# Substitutions in a minibinder against a coral Bcl-2 protein

The target is a Bcl-2 homology domain-containing protein from stony corals (Scleractinia). Its site is mostly helical, with a hydrophobic surface bordered by charged and polar residues.

Target sequence: MKDIDCLQKTRLAQLQDSNSDEMQRVCQEAKALAKDLVEYRTGKGNPPPSRTAAILRRLSDELEDRHPAVLANMCGRLNILTGSAHTKFVQVADEVFRDGVNWGRIVAIFAFGAKLAQYCFRNRLEKEADDIADWVGNYISSLSGWIRSNGGWEAFNQIFSEAYDERDRSWWKKLCLAAVGFGALATLVYQQSS

Starting 83-residue minibinder: SIEEKKEEARKLLKKAEKLDEAGDKKKAEKTLRKLLKTLEEIADETGDKDIKKAVDEIRKDVDKGKFDSINVIVPIALIIAFL

Structure prediction before any mutation:
């Protein structure tokens, strides 16, 4: 009886340690991604430390290119140069995740944090830019349960690598379809002319 | 009210996210257009020119049919968070 209980406790401890290691890896990657994106957006020229970081940089670049007004105006609204910026960042993040967590909303917080850090860097507040990377990393780490349950950062890579590949393939697919359609039309016209 | 329109925008965003994940791009686009109109109404009622400009930028992508999660859904989620 007592030996069986001890074995069960040992088995549970081993399962808890394995789950803790996976959660720690998810959290460590979230913090590394936040640091990398902030450094990238504030002008450091380091290569990305992982495939996930490279994807996240690309997504951040796309968002800035397509919707500069969305990100640019948010920093002024927070009035971060006068204090309370961490509280305001958390309030924005809480509102973004109010109706649930998904990968797009996670990207939104990374992009928002990176823009906020860029704003601080441009105002000669480089220490605050590093602080913001910690805020983003810590916040996303608090979502590690959701991230692990949804396939980890590998699922993130698959989703956004496929979206990127799909857009590139879409352009080339449109070119291929036009070529096929032109060839079919030309064949039909030639046959009727004969 | 503005708070009712904000809650409607949240519901429309969640609906558009689900439709986009399911691959139903037509219904997701229709839902996003309704969402953008709701955000425009909020911006007009509050006189918020910055939100109006952001909504107009996103609408251009939706009108061109060049939208995905990053170009449309993510910026809308951020706009709602700042309302």
């Amino acid at each position: 009886m007592k030996d069986i209980d001890c074995l069960q406790k040992t088995r549970l401890a081993q399962l808890q340690d394995s789950n803790s290691d996976e959660m720690q890896r998810v959290c460590q990657e979230a913090k590394a991604l936040a640091k990398d994106l902030v450094e990238y957006r504030t002008g450091k020229g380091n290569p990305p430390p992982s495939r996930t970081a490279a994807i996240l940089r690309r997504l951040s670049d796309e968002l800035e290119d397509r919707h500069p007004a969305v990100l640019a105006n948010m920093c002024g609204r927070l009035n971060i140069l006068t204090g309370s910026a961490h509280t305001k960042f958390v309030q924005v993040a809480d509102e973004v995740f109010r109706d649930g967590v998904n990968w797009g909303r996670i990207v939104a917080i990374f992009a928002f944090g990176a823009k906020l850090a860029q704003y601080c860097f441009r105002n000669r507040l480089e220490k605050e830019a590093d602080d913001i990377a910690d805020w983003v990393g810590n916040y996303i780490s608090s979502l590690s349960g959701w991230i692990r349950s949804n396939g980890g950062w590998e699922a993130f890579n698959q989703i956004f690598s496929e979206a990127y590949d799909e857009r590139d393939r879409s352009w080339w697919k449109k070119l291929c379809l036009a070529a096929v359609g032109f060839g079919a039309l030309a064949t039909l016209v030639y046959q009727q002319s004969s | 009210s503005i708070e009712e329109k904000k809650e409607e925008a949240r519901k429309l965003l969640k609906k558009a996210e689900k439709l986009d994940e399911a691959g139903d791009k037509k219904k997701a686009e229709k839902t996003l257009r309704k969402l953008l109109k709701t955000l425009e109404e909020i911006a007009d009622e509050t006189g918020d020119k910055d939100i109006k400009k952001a909504v107009d930028e996103i609408r251009k992508d939706v009108d061109k049919g060049k939208f995905d999660s990053i170009n449309v859904i993510v910026p809308i989620a951020l706009i709602i968070a700042f309302l």

Every structure and binding effect described here is calculated, not measured.

Binder helix 4 lies along the hydrophobic surface, including target L63, V70, M74 and F112. Helix 1 faces the target's E95 to R105 stretch, and helix 3 faces R66 to R77. Substitutions always refer to the binder. Each mutant is compared with the parent, the best design so far, and replaces it only if favored.

## R10I/K53Q/L78Y

What happens with isoleucine in helix 1, glutamine in helix 3 and tyrosine in helix 4?

Prediction: The mutant is predicted to impair binding. Y78 reaches more of the hydrophobic surface than leucine and hydrogen-bonds to the target's A108 backbone. However, I10 gives up arginine's salt bridge to target E95, and Q53 only grazes target A69. Those losses may outweigh the added contact, or tyrosine may itself fit poorly.

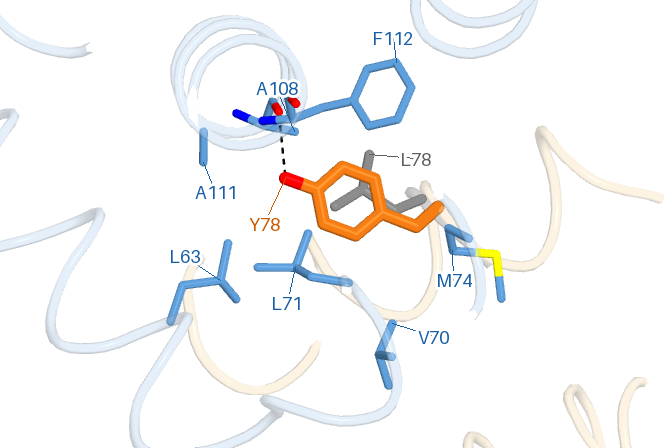
L78Y among target L63, V70, M74, A108 and F112, with the old side chain gray, the new one orange and target residues blue. Throughout, dashed lines are the polar contacts of just the one model drawn; the description keeps to bonds found in a majority of the models.

## E17R/D61F

Can arginine and phenylalanine stand in for two interface acids?

Prediction: Predicted affinity falls sharply. E17 pairs with target R105 and hydrogen-bonds to N102, whereas R17 sets positive charge beside R105. F61 still touches target R66 and H67, but without aspartate's salt bridge and hydrogen bond. The binder moves, plausibly because both polar anchors are gone.

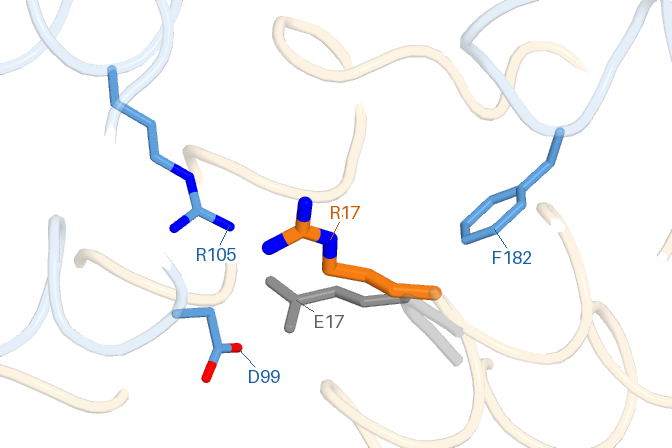
E17R near target D99 and R105, with the old binder overlaid on the new pose.

## I70L/P75G/L78Y

How does helix 4 respond to leucine, glycine and tyrosine together?

Prediction: The calculation strongly disfavors this mutant and finds no reliable placement for it. All three parent residues meet the target's hydrophobic surface. Glycine removes proline's contacts with target L63, H67 and V70 and adds flexibility, a possible cause that cannot be separated from the others.

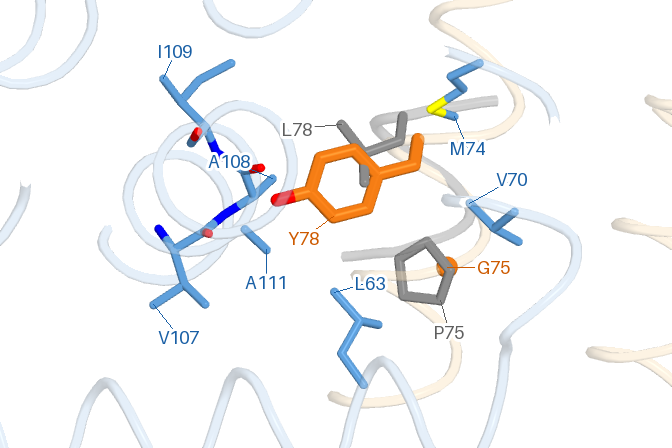
L78Y and P75G overlaid on the parent's pose, near target L63, V70, M74 and A108.

## L13K/E21K

What do two more lysines in helix 1 do?

Prediction: They are predicted to impair binding severely. Both original residues hardly reach the target. K13 gains a salt bridge to target D99, while K21 makes no lasting contact. The binder repositions, losing its E17 hydrogen bond to target N102 and its D61 pairing with target R66, so the new bridge appears a poor trade.

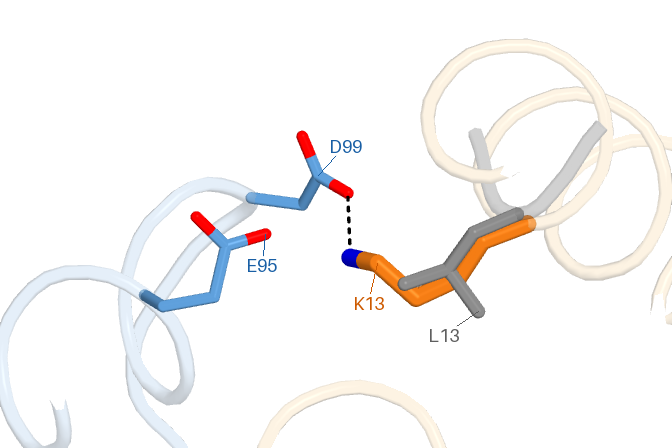
L13K near target E95 and D99, with the old binder overlaid on the new pose.

## E17V/K53M

Do hydrophobic side chains suit these positions in helices 1 and 3?

Prediction: Predicted affinity drops steeply. M53 rests against target A69, as lysine does. Valine cannot reproduce E17's polar bonds to target N102 and R105, making it the likelier culprit, although binder D61 and D68 also lose their salt bridges.

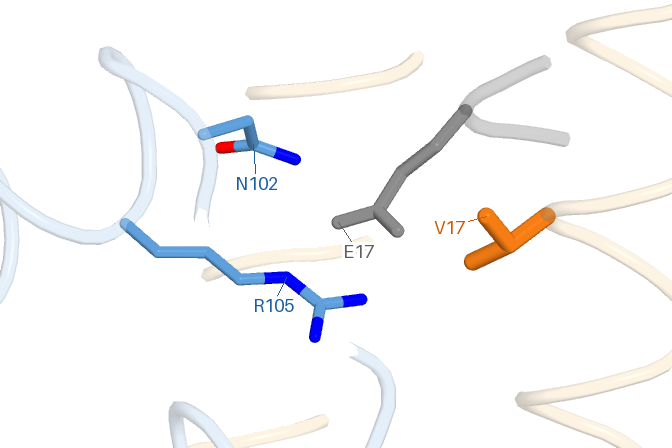
E17V beside target N102 and R105.

## D48N/L78Y/F82M

What follows from neutralizing a loop aspartate while changing two helix 4 residues?

Prediction: The combination is heavily disfavored by the calculation, and its bound position is uncertain. In the parent, D48 pairs with target R77, and F82 nestles among target M74, R77, L78, V92 and F112. Losing both the charge and the ring may undermine this end of the interface. Tyrosine at 78 has now appeared in three disfavored mutants, though never alone.

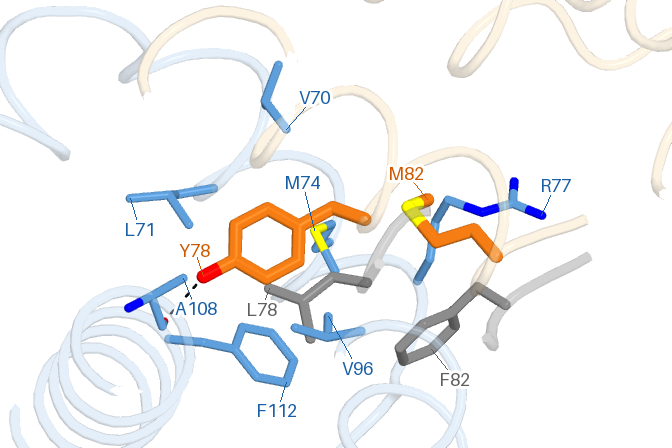
L78Y and F82M near target V70, M74, R77 and F112.

## D50L/A77Q/F82V

How does valine at 82 fare alongside leucine at 50 and glutamine at 77?

Prediction: Predicted affinity falls. L50 stays against target N73 and adds a backbone hydrogen bond, while Q77, like alanine, only skims the target. V82 retains target M74 and R77 but no longer reaches L78, V92 or F112, suggesting that this pocket needs a larger side chain.

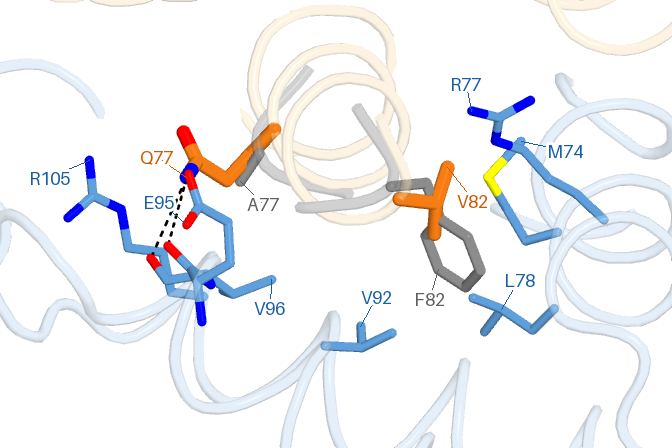
F82V and A77Q near target M74, R77, L78, V92 and E95.

## P75F/I79W

What is the effect of two aromatic rings in helix 4?

Prediction: The pair is predicted to impair binding. F75 trades target L63 for L71, and W79 extends beyond target V70 to N73, M74 and R77. Binder I51 and K53 lose their contacts, so the added bulk may be displacing helix 3.

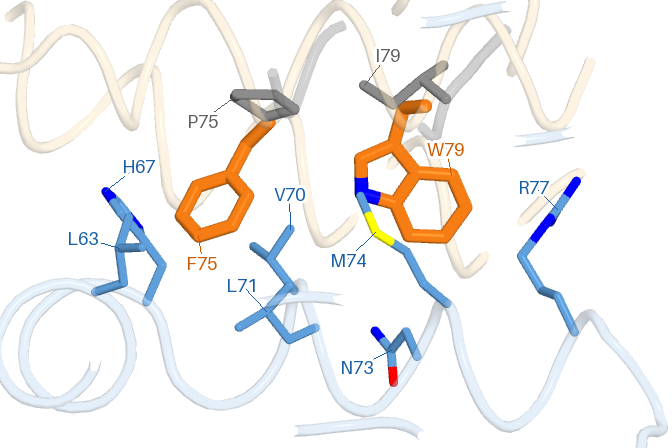
P75F and I79W against target L63, H67, V70, L71, M74 and R77.

## E57F/I80H

Do rings at the margins of helices 3 and 4 make a difference?

Prediction: The calculation disfavors them. E57 brushes target R66 through A69, but F57 finds no consistent partner. H80 stays as marginal to target E95 as isoleucine. The binder shifts and its R10 loses the bridge to E95, which the local contacts do not readily explain.

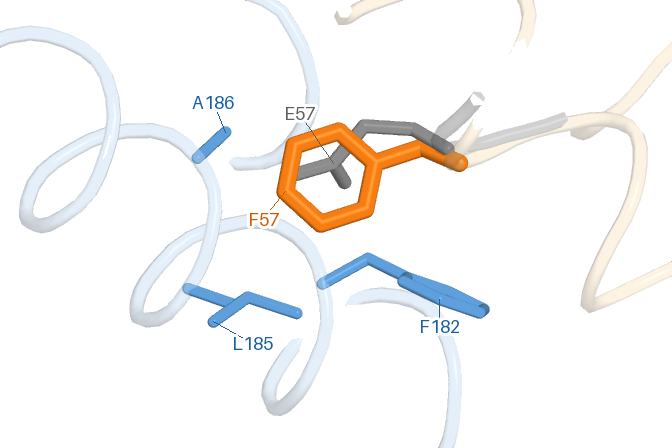
E57F with target F182, L185 and A186, the old binder overlaid on the new pose.

## E17Q/E57H/D61Q

Can polar side chains replace three glutamate and aspartate charges?

Prediction: Predicted affinity falls a long way, and no dependable complex emerges. Glutamine can hydrogen-bond but cannot form the parent's salt bridges from E17 to target R105 and from D61 to target R66. With the peripheral E57 gone too, the result suggests that charge matters along these edges.

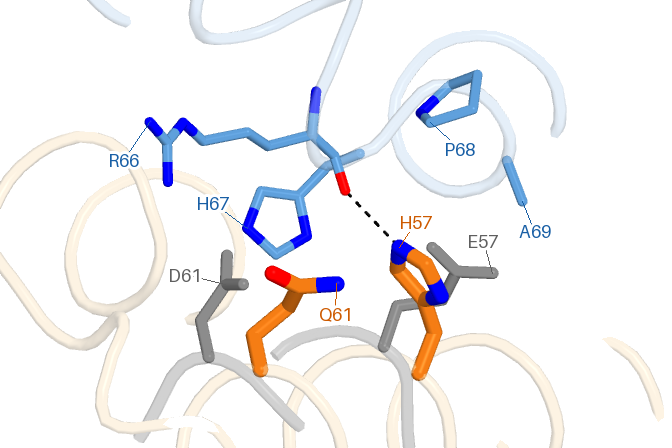
E57H and D61Q near target R66, H67, P68 and A69.

## D50A/K66L/P75L

What about alanine in helix 3 and leucines in the following loop and helix 4?

Prediction: This mutant is disfavored by the calculation. A50 lets go of target N73, and L66 loses lysine's faint contact with target R66. In a shifted complex, L75 keeps target H67 but misses L63 and V70, so it seems to cover less hydrophobic surface than proline.

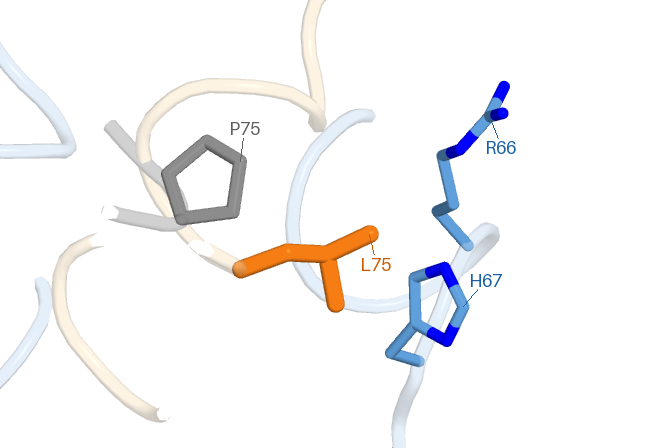
P75L near target R66 and H67, with the old binder overlaid on the new pose.

## E17A/K66E

How does trimming position 17 combine with reversing the charge at 66?

Prediction: A large fall in affinity is predicted. E66 remains at the fringe of target R66 without forming a salt bridge. A17 loses target N102 and R105, and the binder moves. Every replacement of E17 has come with a large predicted loss, pointing to that glutamate even though none is tested alone.

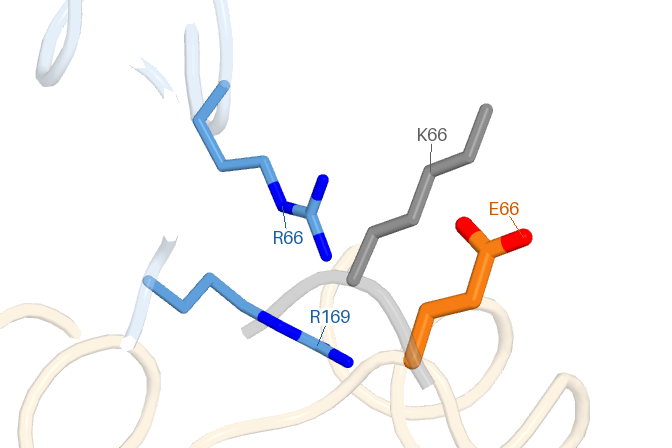
K66E near target R66 and R169.

## K66D/V74P/P75I

What happens with aspartate at 66, proline one position earlier and isoleucine at 75?

Prediction: Predicted affinity rises, and this mutant becomes the parent. D66 forms a salt bridge and a backbone hydrogen bond with target R66. P74 touches only target G104, where valine also reaches L63 and A108. I75 contacts target L63, V70 and L71, keeping the L63 contact that phenylalanine and leucine miss. Charge pairing and hydrophobic fit may both contribute.

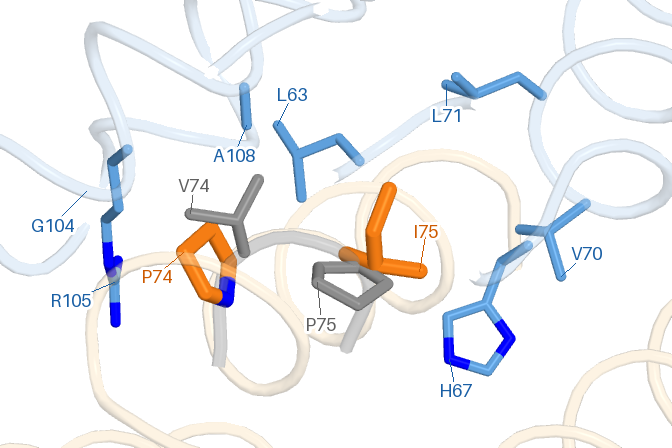
P75I and V74P among target L63, H67, V70, L71, G104 and A108.

## E7N/S69G/V72I

Do substitutions at three lightly engaged positions in helices 1 and 4 matter?

Prediction: They are predicted to impair binding. N7 loses glutamate's slight contact with target R98, and G69 remains marginal to target G104. I72 presses against target H67 more than valine does, while binder I58 and D61 lose that histidine. Isoleucine may crowd them out, and glycine may loosen the helix.

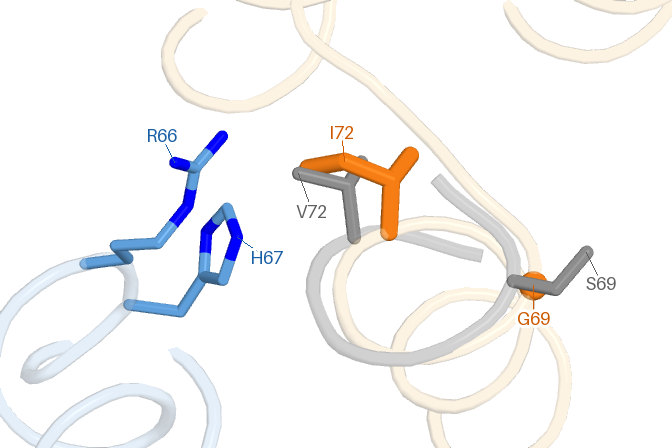
V72I and S69G with target R66 and H67.

## R10K/P74S

How do lysine at 10 and serine at 74 compare with arginine and proline?

Prediction: The calculation strongly disfavors the pair. K10 keeps the bridge to target E95 but loses arginine's contact with R98 and D99. S74 hydrogen-bonds to the target's G104 backbone and touches A108. A polar group may be costly on this hydrophobic face, but the contacts do not explain so large a drop.

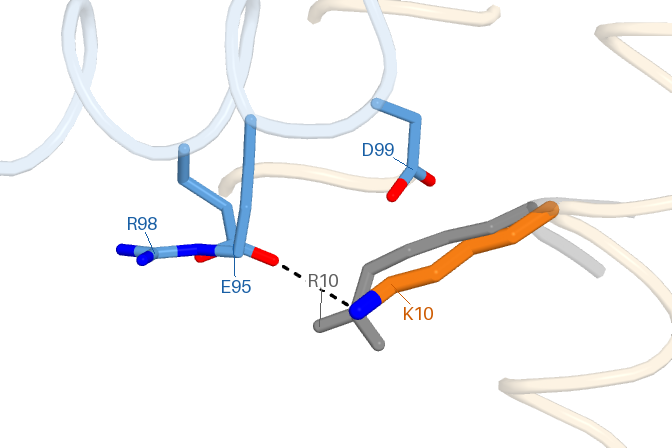
R10K beside target E95, R98 and D99.

## K14R/D68N

What comes of arginine in helix 1 and asparagine just before helix 4?

Prediction: The mutant is predicted to improve binding and becomes the parent. R14 keeps lysine's hydrogen bond to the target's D99 backbone, despite lying near the positive R105. Neither aspartate nor asparagine at 68 holds a stable contact here. Binder V72 now meets target R66, but the source of the gain is unclear.

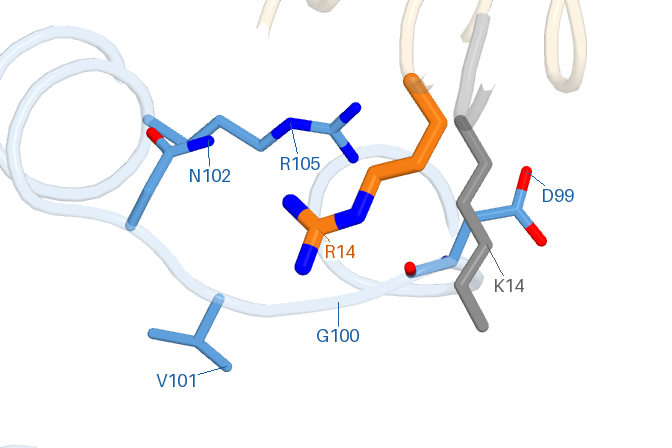
K14R beside target D99, G100, V101, N102 and R105.

## S69M/N71L

What do two hydrophobic residues at the start of helix 4 do?

Prediction: The calculation favors them, and both are carried forward. N71 touches target E62 and R66, hydrogen-bonding to the E62 backbone. As the binder resettles, L71 instead lies against target F160, A163 and Y164. Binder I70 gains target I159, and N68 hydrogen-bonds to target E166. M69 has no persistent contact, so leucine's hydrophobic patch is the likelier explanation.

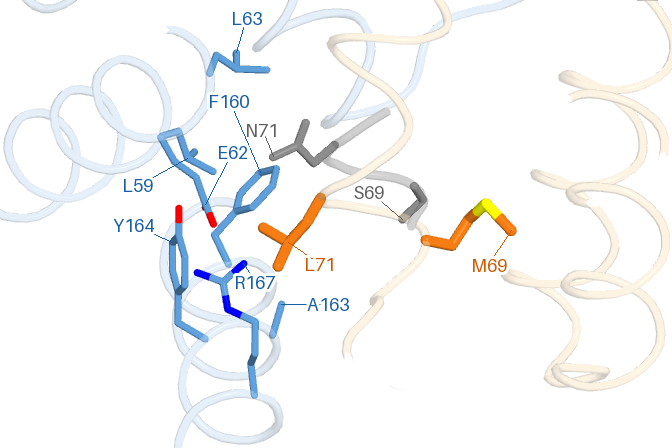
N71L and S69M with target L59, E62, F160, A163 and Y164.

## R14K/A81L

What if lysine returns to 14 while position 81 grows to leucine?

Prediction: Predicted affinity falls markedly, so the parent stays. L81 adds target V92 to alanine's contact with E95. K14 loses arginine's hold on target D99, and binder N68 loses target E166. Lysine does bond to D99 in an earlier parent, so the cause may be the changed setting or crowding by leucine.

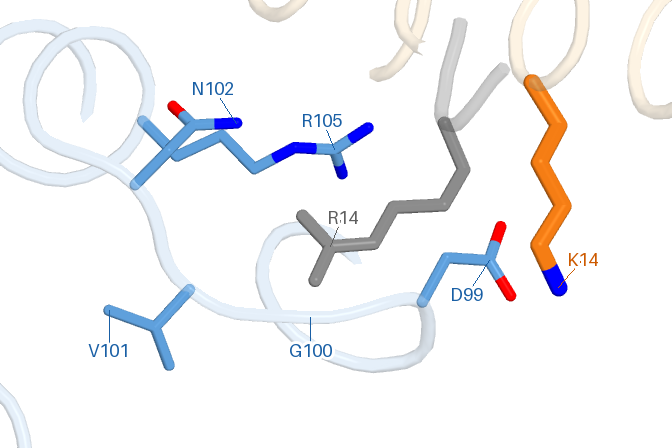
R14K near target D99, N102 and R105.

## What the predictions favor

The best design carries K14R/K66D/D68N/S69M/N71L/V74P/P75I. Its predicted binding is far better than the starting design's, and its interface is modelled with confidence.

Final sequence: SIEEKKEEARKLLRKAEKLDEAGDKKKAEKTLRKLLKTLEEIADETGDKDIKKAVDEIRKDVDKGDFNMILVIPIIALIIAFL

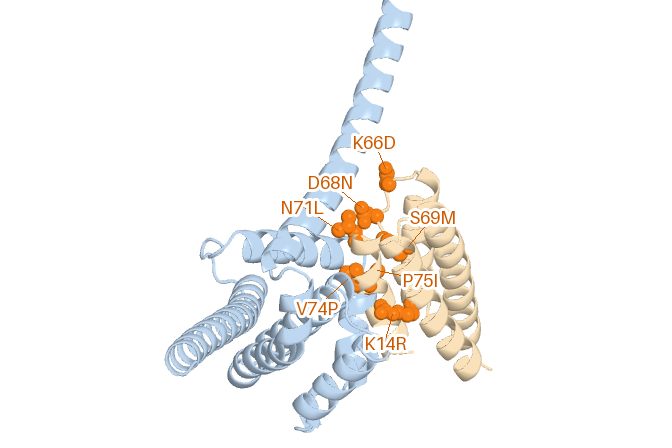
The final complex, with the target pale blue, the binder pale orange and side chains that differ from the start as orange spheres.

The predictions favor a hydrophobic helix 4. Binder I70 and L71 cover the patch around target F160, P74 meets target L63, G104, V107 and A108, and I75 meets target H67 and V70. Binder L78 lies against target M74, A108 and F112, while the large ring of F82 reaches target V92 and F112.

Around this core, they favor matched charges: binder E17 with target R105, D61 with R66, D48 with R77, E7 with R98 and R10 with E95. Binder D66 ends up paired with target K174, and R14 and N68 supply hydrogen bonds to target D99 and E166.

Because substitutions always come in groups, the cautions apply to combinations. The calculation most consistently disfavors mutants that replace E17 or D61, give up R10 or F82, or put tyrosine at 78. Mutants with glycine, leucine or phenylalanine at 75 are also disfavored. An added contact is seldom favored when an existing salt bridge or hydrophobic fit is lost along with it.